Nanobody swaps against a GNAT family N-acetyltransferase

The target is a GNAT family N-acetyltransferase from Enterobacterales, possibly just one domain of it: MGIQFRLAHASDVEAIFDVRTSVTENHLSRKEMQQMGITEATIAAMIAQGPCAWVAIDNGKIVGFSMILTDEGCLFSACVVPDYENKGIGRGLVSAAETELFKHHQIA

The starting nanobody, numbered sequentially along the chain: QVQLVESGGGLVQPGGRLRLSCAASGFPFAFYRMQWYRQSPGTERELVAAIRAVGGRTDYGDSVKGRFTISRDNAKTTVYLEMNSLKPEDTATYYCSARINGQNYWGRGTQVTVSS

Predicted starting complex, target first:
């Protein structure tokens, strides 16, 4: 399996939203997220301020993401496109996020 | 740009109740802890209630515990303070607050006056 994990860049945000809107459980549209103040611009700004999101990549395509809320000290979200479920990708995304959460716990 | 707009304050008799609302905009509301503070003339601003972004956990100041309830509606980007059994000591300006990246943002406040 050639899945790569890396820290998200601000340029990944459109793909992250595509993943988030591709899931059927707990689905949210872009409009619903916008009503909550969750937009590509606000997420890009958060990513630019420091490590808070990770992506899973298969052949250059983002197929999953995870995100933490550093102020809350918790995992916020981990999503994988339906075709890539049950392949350990979600676990990899959570592991990357937890590594960053651990740094904040020790620092704070 | 962060905006917090409180409403629902007013004059009420002791033992009465009020519901405060705080409409929030300009930030991803669902990601951040929300708070109510209050301040009487000549005193420091004090925490009344807080609600976390995740899990719905709440904290209350000792003087309001059991009488006040904080809640949030992420779809409406609004936080509420239900105030019951109001006392003259609850008279204050009530401020909505968001804690974002270690910095507090404040609304203009809404006045609550408890007097016979």
């Amino acid at each position: 399996m050639g899945i790569q994990f890396r820290l998200a860049h601000a340029s990944d945000v459109e793909a992250i939203f595509d993943v988030r809107t591709s899931v059927t459980e707990n689905h949210l549209s872009r409009k619903e997220m916008q009503q909550m103040g969750i937009t590509e611009a606000t997420i890009a700004a958060m990513i630019a301020q420091g490590p808070c999101a990770w992506v899973a990549i298969d052949n250059g395509k983002i197929v999953g993401f995870s995100m933490i809320l550093t102020d809350e000290g918790c995992l916020f979200s981990a999503c994988v496109v339906p075709d890539y479920e049950n392949k350990g990708i979600g676990r990899g995304l959570v592991s990357a996020a937890e590594t960053e959460l651990f740094k904040h716990h020790q620092i704070a | 740009q962060v905006q917090l707009v409180e409403s629902g304050g007013g004059l009420v008799q002791p033992g009465g109740r009020l519901r405060l609302s705080c409409a929030a905009s300009g930030f991803p509301f669902a990601f951040y802890r929300m708070q109510w503070y209050r301040q009487s003339p000549g005193t420091e601003r004090e925490l009344v209630a807080a609600i976390r972004a995740v899990g719905g956990r709440t904290d209350y100041g000792d003087s309001v515990k059991g009488r006040f309830t904080i809640s949030r509606d992420n779809a409406k980007t609004t936080v509420y303070l239900e105030m019951n059994s109001l006392k003259p000591e609850d008279t204050a300006t009530y401020y909505c607050s968001a804690r974002i990246n270690g910095q507090n943002y404040w609304g203009r406040g809404t006045q609550v006056t408890v007097s016979s």

All structures and binding outcomes here are computed rather than measured.

What happens when the binder's CDR1 changes from proline 28 to glutamate? The candidate is predicted to bind better and becomes the working design. Pro28 lies against the target's Thr42, while Glu28 also reaches Ala45 and Met46 on the same helix. The binder gives up contacts with target Met36, but its Phe31 gains Thr42 and its Tyr32 gains Met46. With no salt bridge appearing, the benefit probably comes from how the loop settles.

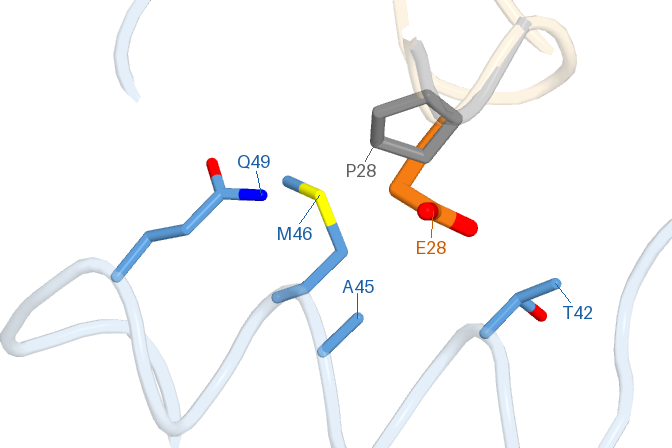
Proline 28 to glutamate near target Thr42, Ala45, Met46 and Gln49, with the old binder overlaid on the new pose, the old side chain gray, the new one orange and target residues blue. Each close-up shows one of several predicted models, with close polar atoms joined by dashes; the text goes by what most predictions agree on, which may be fewer bonds.

How does asparagine 101 to arginine, in CDR3, fare? It is expected to enhance affinity and is carried forward. Both residues hydrogen-bond through their backbone to target Asp71, but the long arginine also lies along target Gln49 and hydrogen-bonds to it. Binder Gly102 adds a backbone bond to Asp71. These gains apparently outweigh the hydrogen bonds lost by binder Tyr32 and Arg52.

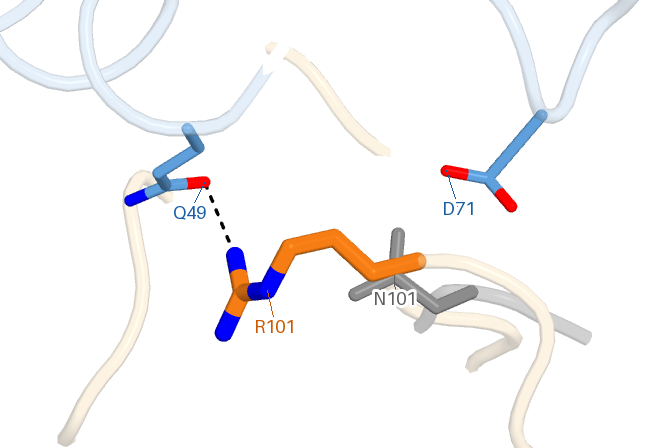
Asparagine 101 to arginine, with target Gln49 and Asp71.

What does tyrosine 32 to proline do in CDR1? It is predicted to destabilize the complex severely, and the working design stands. Tyr32 rests against target Met46 and Asp71, whereas the proline candidate cannot be placed reliably. Proline removes the aromatic ring and constrains the backbone, and either change could be responsible.

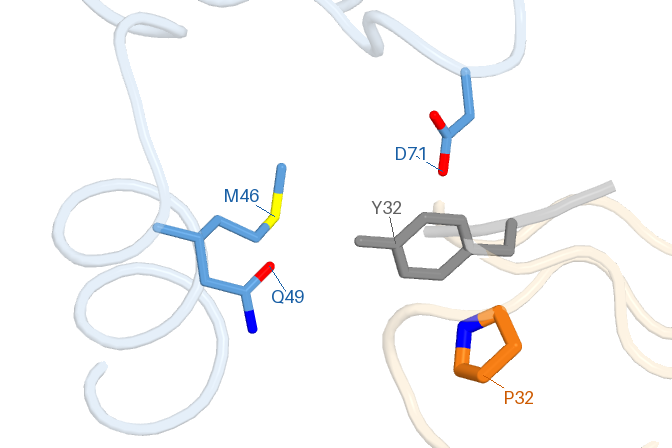
Tyrosine 32 to proline, with target Met46, Gln49 and Asp71.

What about alanine 30 to proline, in the same loop? This swap is predicted to be harmless but brings no gain, so Ala30 stays. Either residue touches target Gly37, suggesting that this backbone position can accommodate proline's ring.

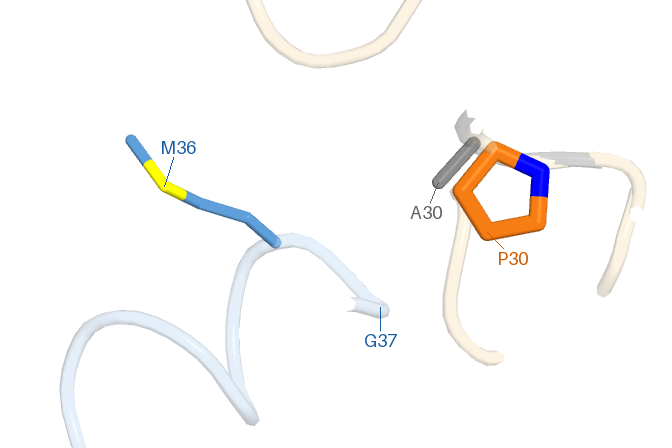
Alanine 30 to proline beside target Met36 and Gly37.

How does a candidate do with tyrosine 32 to valine, alanine 53 to tyrosine and isoleucine 100 to lysine? It is far inferior by the score and is dropped. Beforehand, Tyr32 contacts target Met46 and Asp71, Ala53 in CDR2 bonds through its backbone to Glu72, and Ile100 in CDR3 grazes Asp71. Afterward, no dependable binding arrangement emerges. Lost aromatic contact or crowding at 53 is plausible, but the swaps cannot be judged separately.

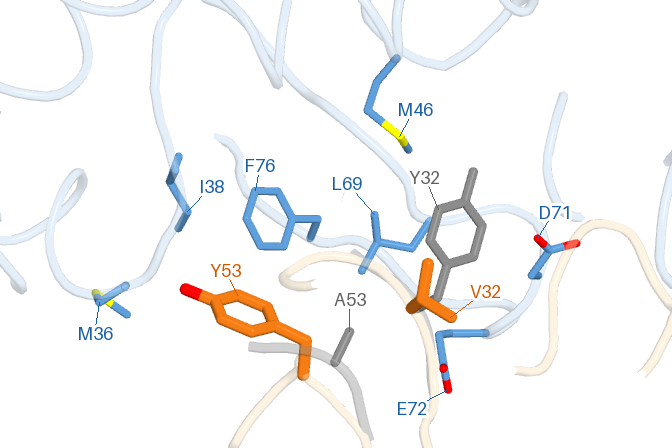
Alanine 53 to tyrosine and tyrosine 32 to valine, with target residues including Met46, Asp71 and Glu72.

Where does glutamate 28 to isoleucine lead? The candidate is predicted to bind much worse and is set aside. Position 28 leaves target Ala45 and Met46 for Gly37, Ile38 and Thr42 as the nanobody moves. Binder Arg33 gains a salt bridge to target Glu72, but Phe31 loses Thr42 and Tyr32 loses Met46. The branched side chain seems to favor a poorer seating of CDR1.

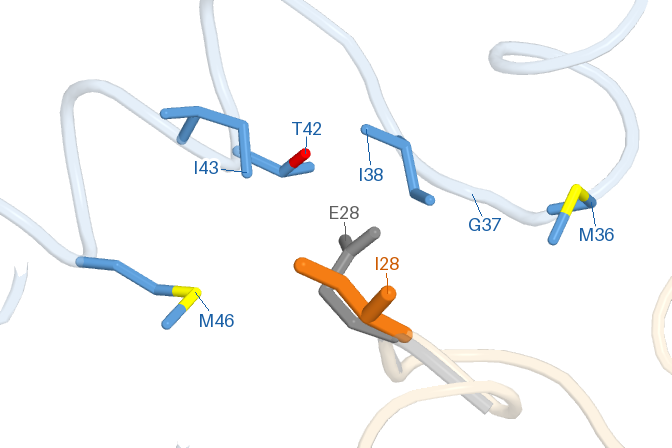
Glutamate 28 to isoleucine, with the old binder overlaid on the new pose, near target Gly37, Ile38, Thr42 and Met46.

What is the effect of phenylalanine 31 to leucine in CDR1? A large loss of affinity is expected, so Phe31 remains. Its ring nestles among target Ile38, Thr42, Ile43, Met46, Leu69 and Phe76, a mostly hydrophobic pocket. With leucine, the model finds no convincing fit. Hydrophobicity alone appears insufficient without the ring's size and flat shape.

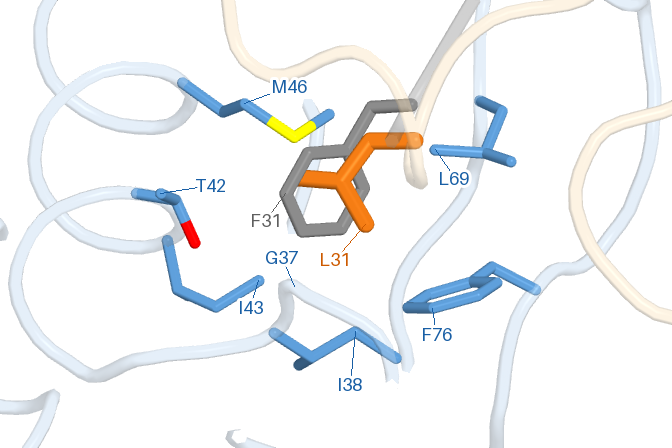
Phenylalanine 31 to leucine among target Ile38, Thr42, Ile43, Met46, Leu69 and Phe76.

And valine 54 to tryptophan, in CDR2? This is predicted to be very harmful and is not kept. Val54 sits against target Met36, Ile38 and Phe76, while the tryptophan candidate's placement is uncertain. The double ring is probably too bulky for this nonpolar patch.

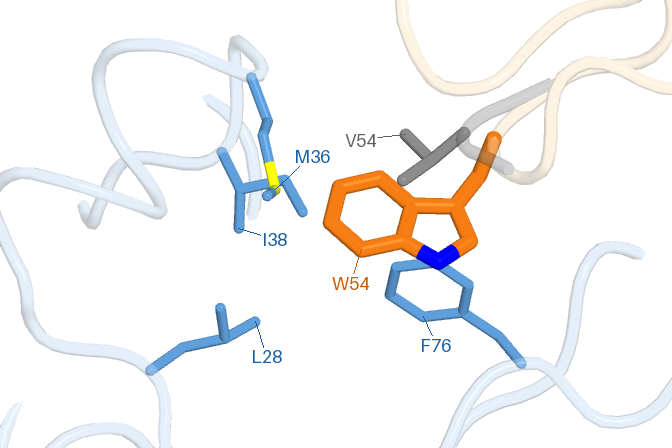
Valine 54 to tryptophan near target Leu28, Met36, Ile38 and Phe76.

What comes of combining glutamate 28 to proline, tyrosine 32 to histidine and valine 54 to leucine? The candidate is predicted to bind far better, and all three swaps enter the working design. The restored Pro28 keeps glutamate's contacts with target Ala45 and Met46 and adds Thr42 and Gln49. His32 retains Met46 and trades contact with Asp71 for a hydrogen bond to Gln49. Leu54 holds Ile38 and Phe76 but leaves Met36. Proline now touches more of the helix than it does at the start, suggesting that its value depends on its surroundings, though no single swap can take the credit.

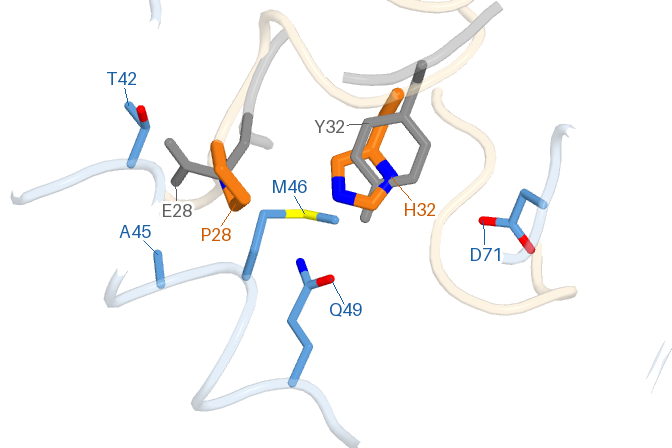
Glutamate 28 to proline and tyrosine 32 to histidine, with target Thr42, Ala45, Met46, Gln49 and Asp71.

How does phenylalanine 31 to histidine compare? It is inferior by the score, leaving the working design unchanged. His31 still touches target Ile38, Thr42, Met46 and Phe76 and adds a hydrogen bond to Thr42, but loses Ile43 and Leu69. A smaller, polar ring seems to fill the pocket only partly.

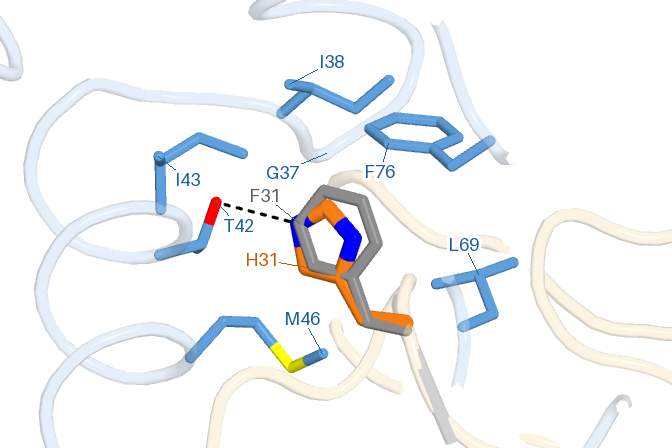
Phenylalanine 31 to histidine among target Ile38, Thr42, Ile43, Met46, Leu69 and Phe76.

What follows from phenylalanine 31 to aspartate? The swap is predicted to destabilize the complex greatly and is discarded. The ring's pocket contacts give way to an unreliable model. Aspartate is short and charged, and burying it among nonpolar side chains is likely costly.

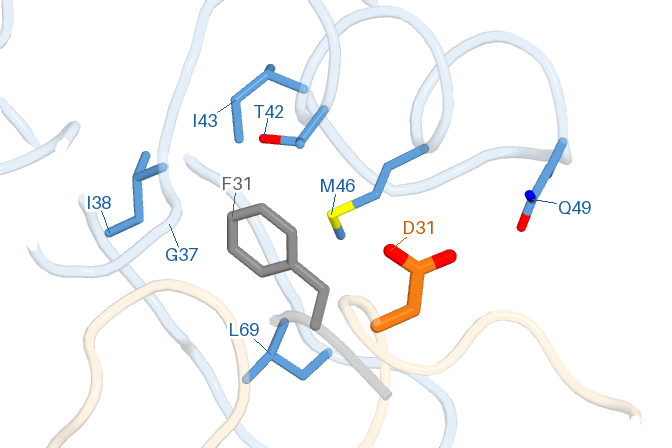
Phenylalanine 31 to aspartate near target Ile38, Thr42, Ile43, Met46 and Leu69.

What does the prediction make of proline 28 to phenylalanine? Affinity is expected to fall sharply, so Pro28 stays. Proline fits against target Thr42, Ala45, Met46 and Gln49, whereas phenylalanine yields no trustworthy arrangement. A large ring may keep CDR1 from lying close to this helix.

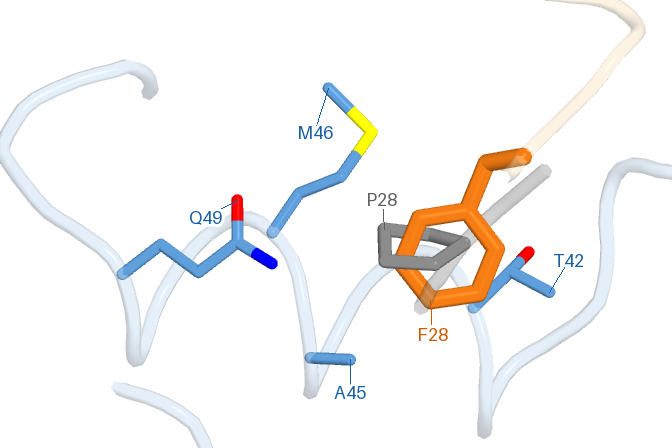
Proline 28 to phenylalanine beside target Thr42, Ala45, Met46 and Gln49.

What happens with phenylalanine 31 to threonine? The candidate is predicted to bind far worse and is passed over. It has no well-defined position on the target, probably because small, polar threonine cannot span the pocket that phenylalanine fills.

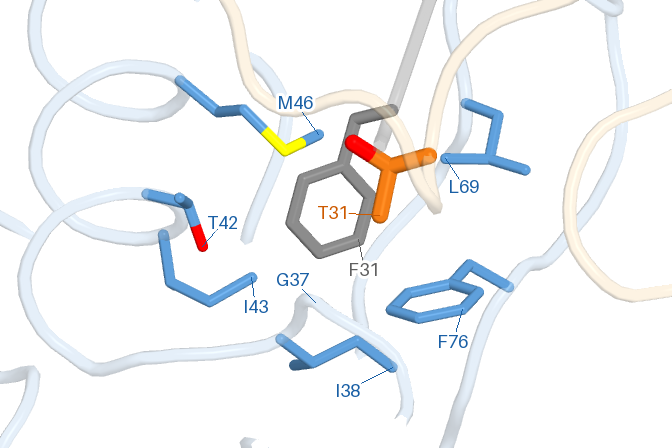
Phenylalanine 31 to threonine among target Ile38, Thr42, Ile43, Met46, Leu69 and Phe76.

How do histidine 32 to serine, leucine 54 to isoleucine and arginine 101 to asparagine work together? They are expected to reduce affinity, and none is adopted. Ser32 loses histidine's hold on target Met46 and Gln49, while Ile54 preserves the contacts with Ile38 and Phe76. Asn101 keeps the backbone bond to Asp71 and bonds to Gln49's backbone, but lacks arginine's contact along Gln49 and Gly50. The shorter side chains at 32 and 101 are the likelier causes, though neither is isolated here.

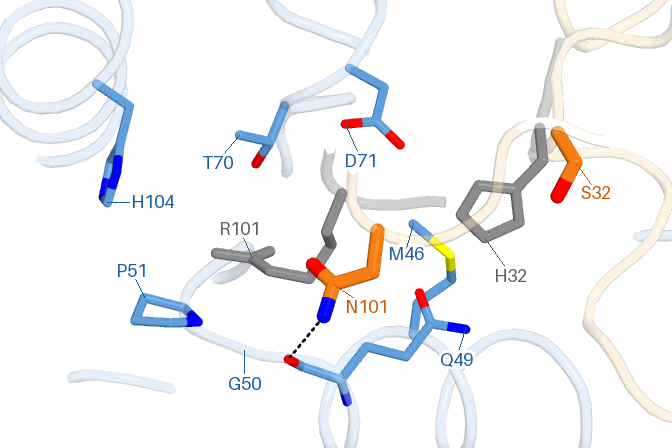
Arginine 101 to asparagine and histidine 32 to serine, with target residues including Met46, Gln49, Gly50 and Asp71.

What if proline 28 to lysine accompanies arginine 99 to lysine and glycine 102 to lysine, both in CDR3? The combination is predicted to be highly harmful and is rejected. In the working design, Pro28 lies on the target helix, Arg99 brushes target Asp71, and Gly102 bonds to Asp71 through its backbone. The candidate cannot be positioned with confidence. Replacing proline or glycine may reshape a loop, but the contacts do not identify the cause.

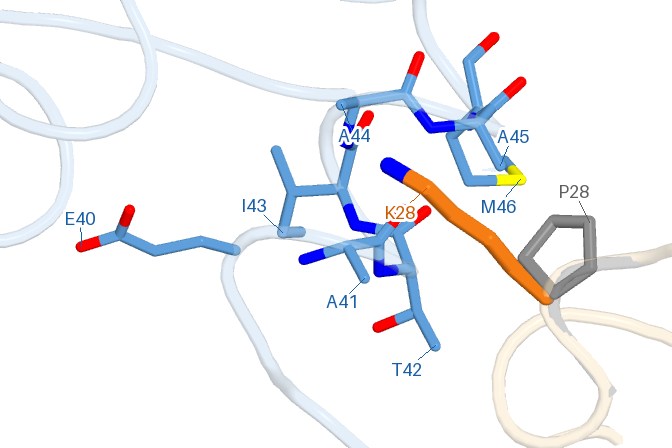
Proline 28 to lysine, overlaid on the earlier design's pose, near target Thr42, Ala45 and Met46.

What results from alanine 30 to proline, leucine 54 to glycine and arginine 57 to glycine? This candidate is much inferior by the score, so the working design holds. Position 30 moves from target Gly37 to Met36 and Ile38, Gly54 loses Ile38 and Phe76, and position 57 in CDR2 makes no lasting contact either way. The nanobody is displaced, and its Pro28 loses Ala45, Met46 and Gln49. Since Pro30 alone appears harmless in an earlier design, removing leucine is the leading suspect, though this is unproven.

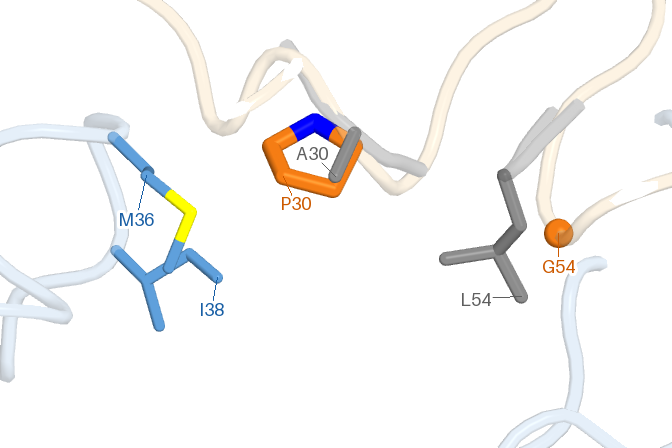
Alanine 30 to proline and leucine 54 to glycine, with the old binder overlaid on the new pose, beside target Met36 and Ile38.

What does histidine 32 to tyrosine do by itself? Predicted binding is essentially unchanged, and His32 is retained. Both rings touch target Met46 and hydrogen-bond to Gln49. Tyrosine also reaches Asp71, while binder Gly102 loses its bond to that residue. This suggests that the earlier three-swap gain owes more to Pro28, Leu54 or both than to His32.

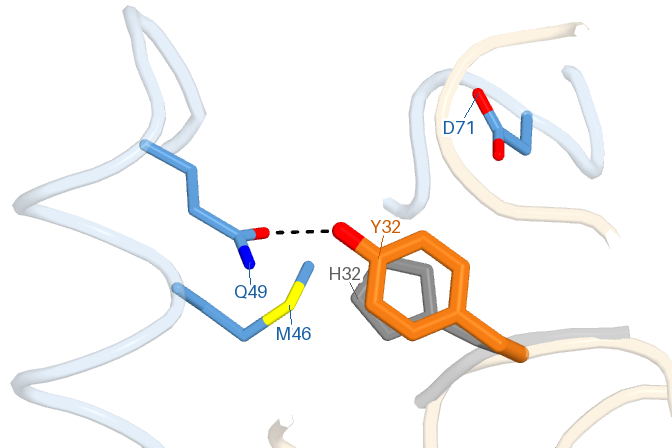
Histidine 32 to tyrosine, with target Met46, Gln49 and Asp71.

How does phenylalanine 27 to glycine, in CDR1, turn out? It is predicted to bind worse and is not carried forward. Phe27 only skims target Gln49, and glycine makes no persistent contact. So small a loss hardly explains the result, and the ring may instead support the loop's shape.

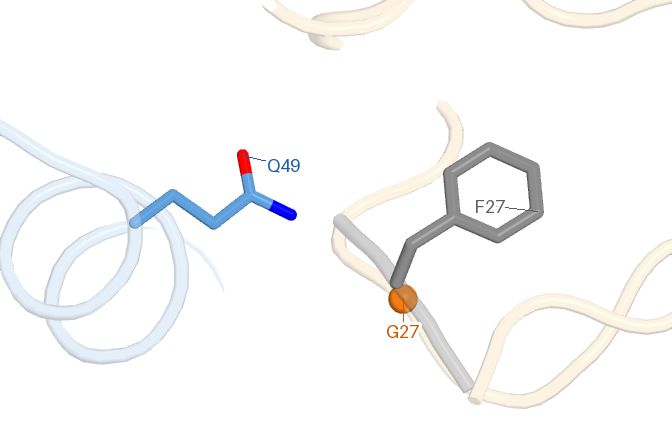
Phenylalanine 27 to glycine near target Gln49.

The best design overall is the working design carrying His32, Leu54 and Arg101, with Pro28 back as at the start. It is predicted to bind far better than the starting nanobody, with a confidently modelled interface.

Its sequence is: QVQLVESGGGLVQPGGRLRLSCAASGFPFAFHRMQWYRQSPGTERELVAAIRALGGRTDYGDSVKGRFTISRDNAKTTVYLEMNSLKPEDTATYYCSARIRGQNYWGRGTQVTVSS

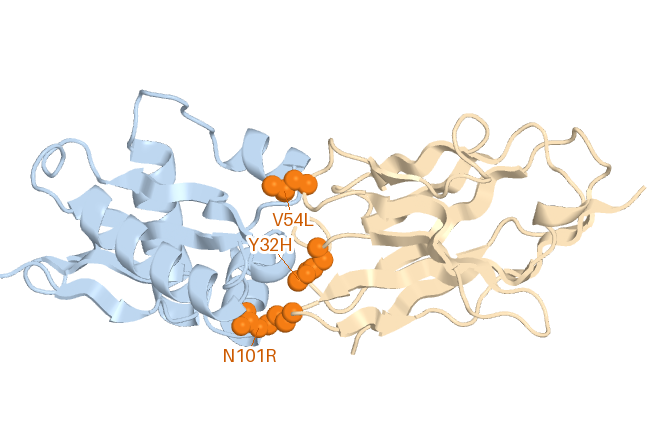
The whole final complex, with the target pale blue, the binder pale orange and side chains that differ from the start shown as orange spheres.

For this target, the predictions favor phenylalanine at binder position 31, filling the hydrophobic pocket around target Ile38, Met46, Leu69 and Phe76. Beside it, they favor a medium aliphatic side chain such as leucine at 54, proline at 28 against the helix, and histidine or tyrosine at 32 to reach Met46 and Gln49. On the polar side, arginine suits 101, where it lies along target Gln49. The backbones of binder Arg101 and Gly102 bond to target Asp71, while binder Arg52 forms a salt bridge with target Glu72 and Ala53 bonds to it through its backbone.

The predictions disfavor smaller or polar residues at 31, isoleucine or phenylalanine at 28, proline at 32, tryptophan at 54 and glycine at 27. Across these positions, fitting the available shape appears to matter more than simply adding hydrophobic bulk or another hydrogen bond.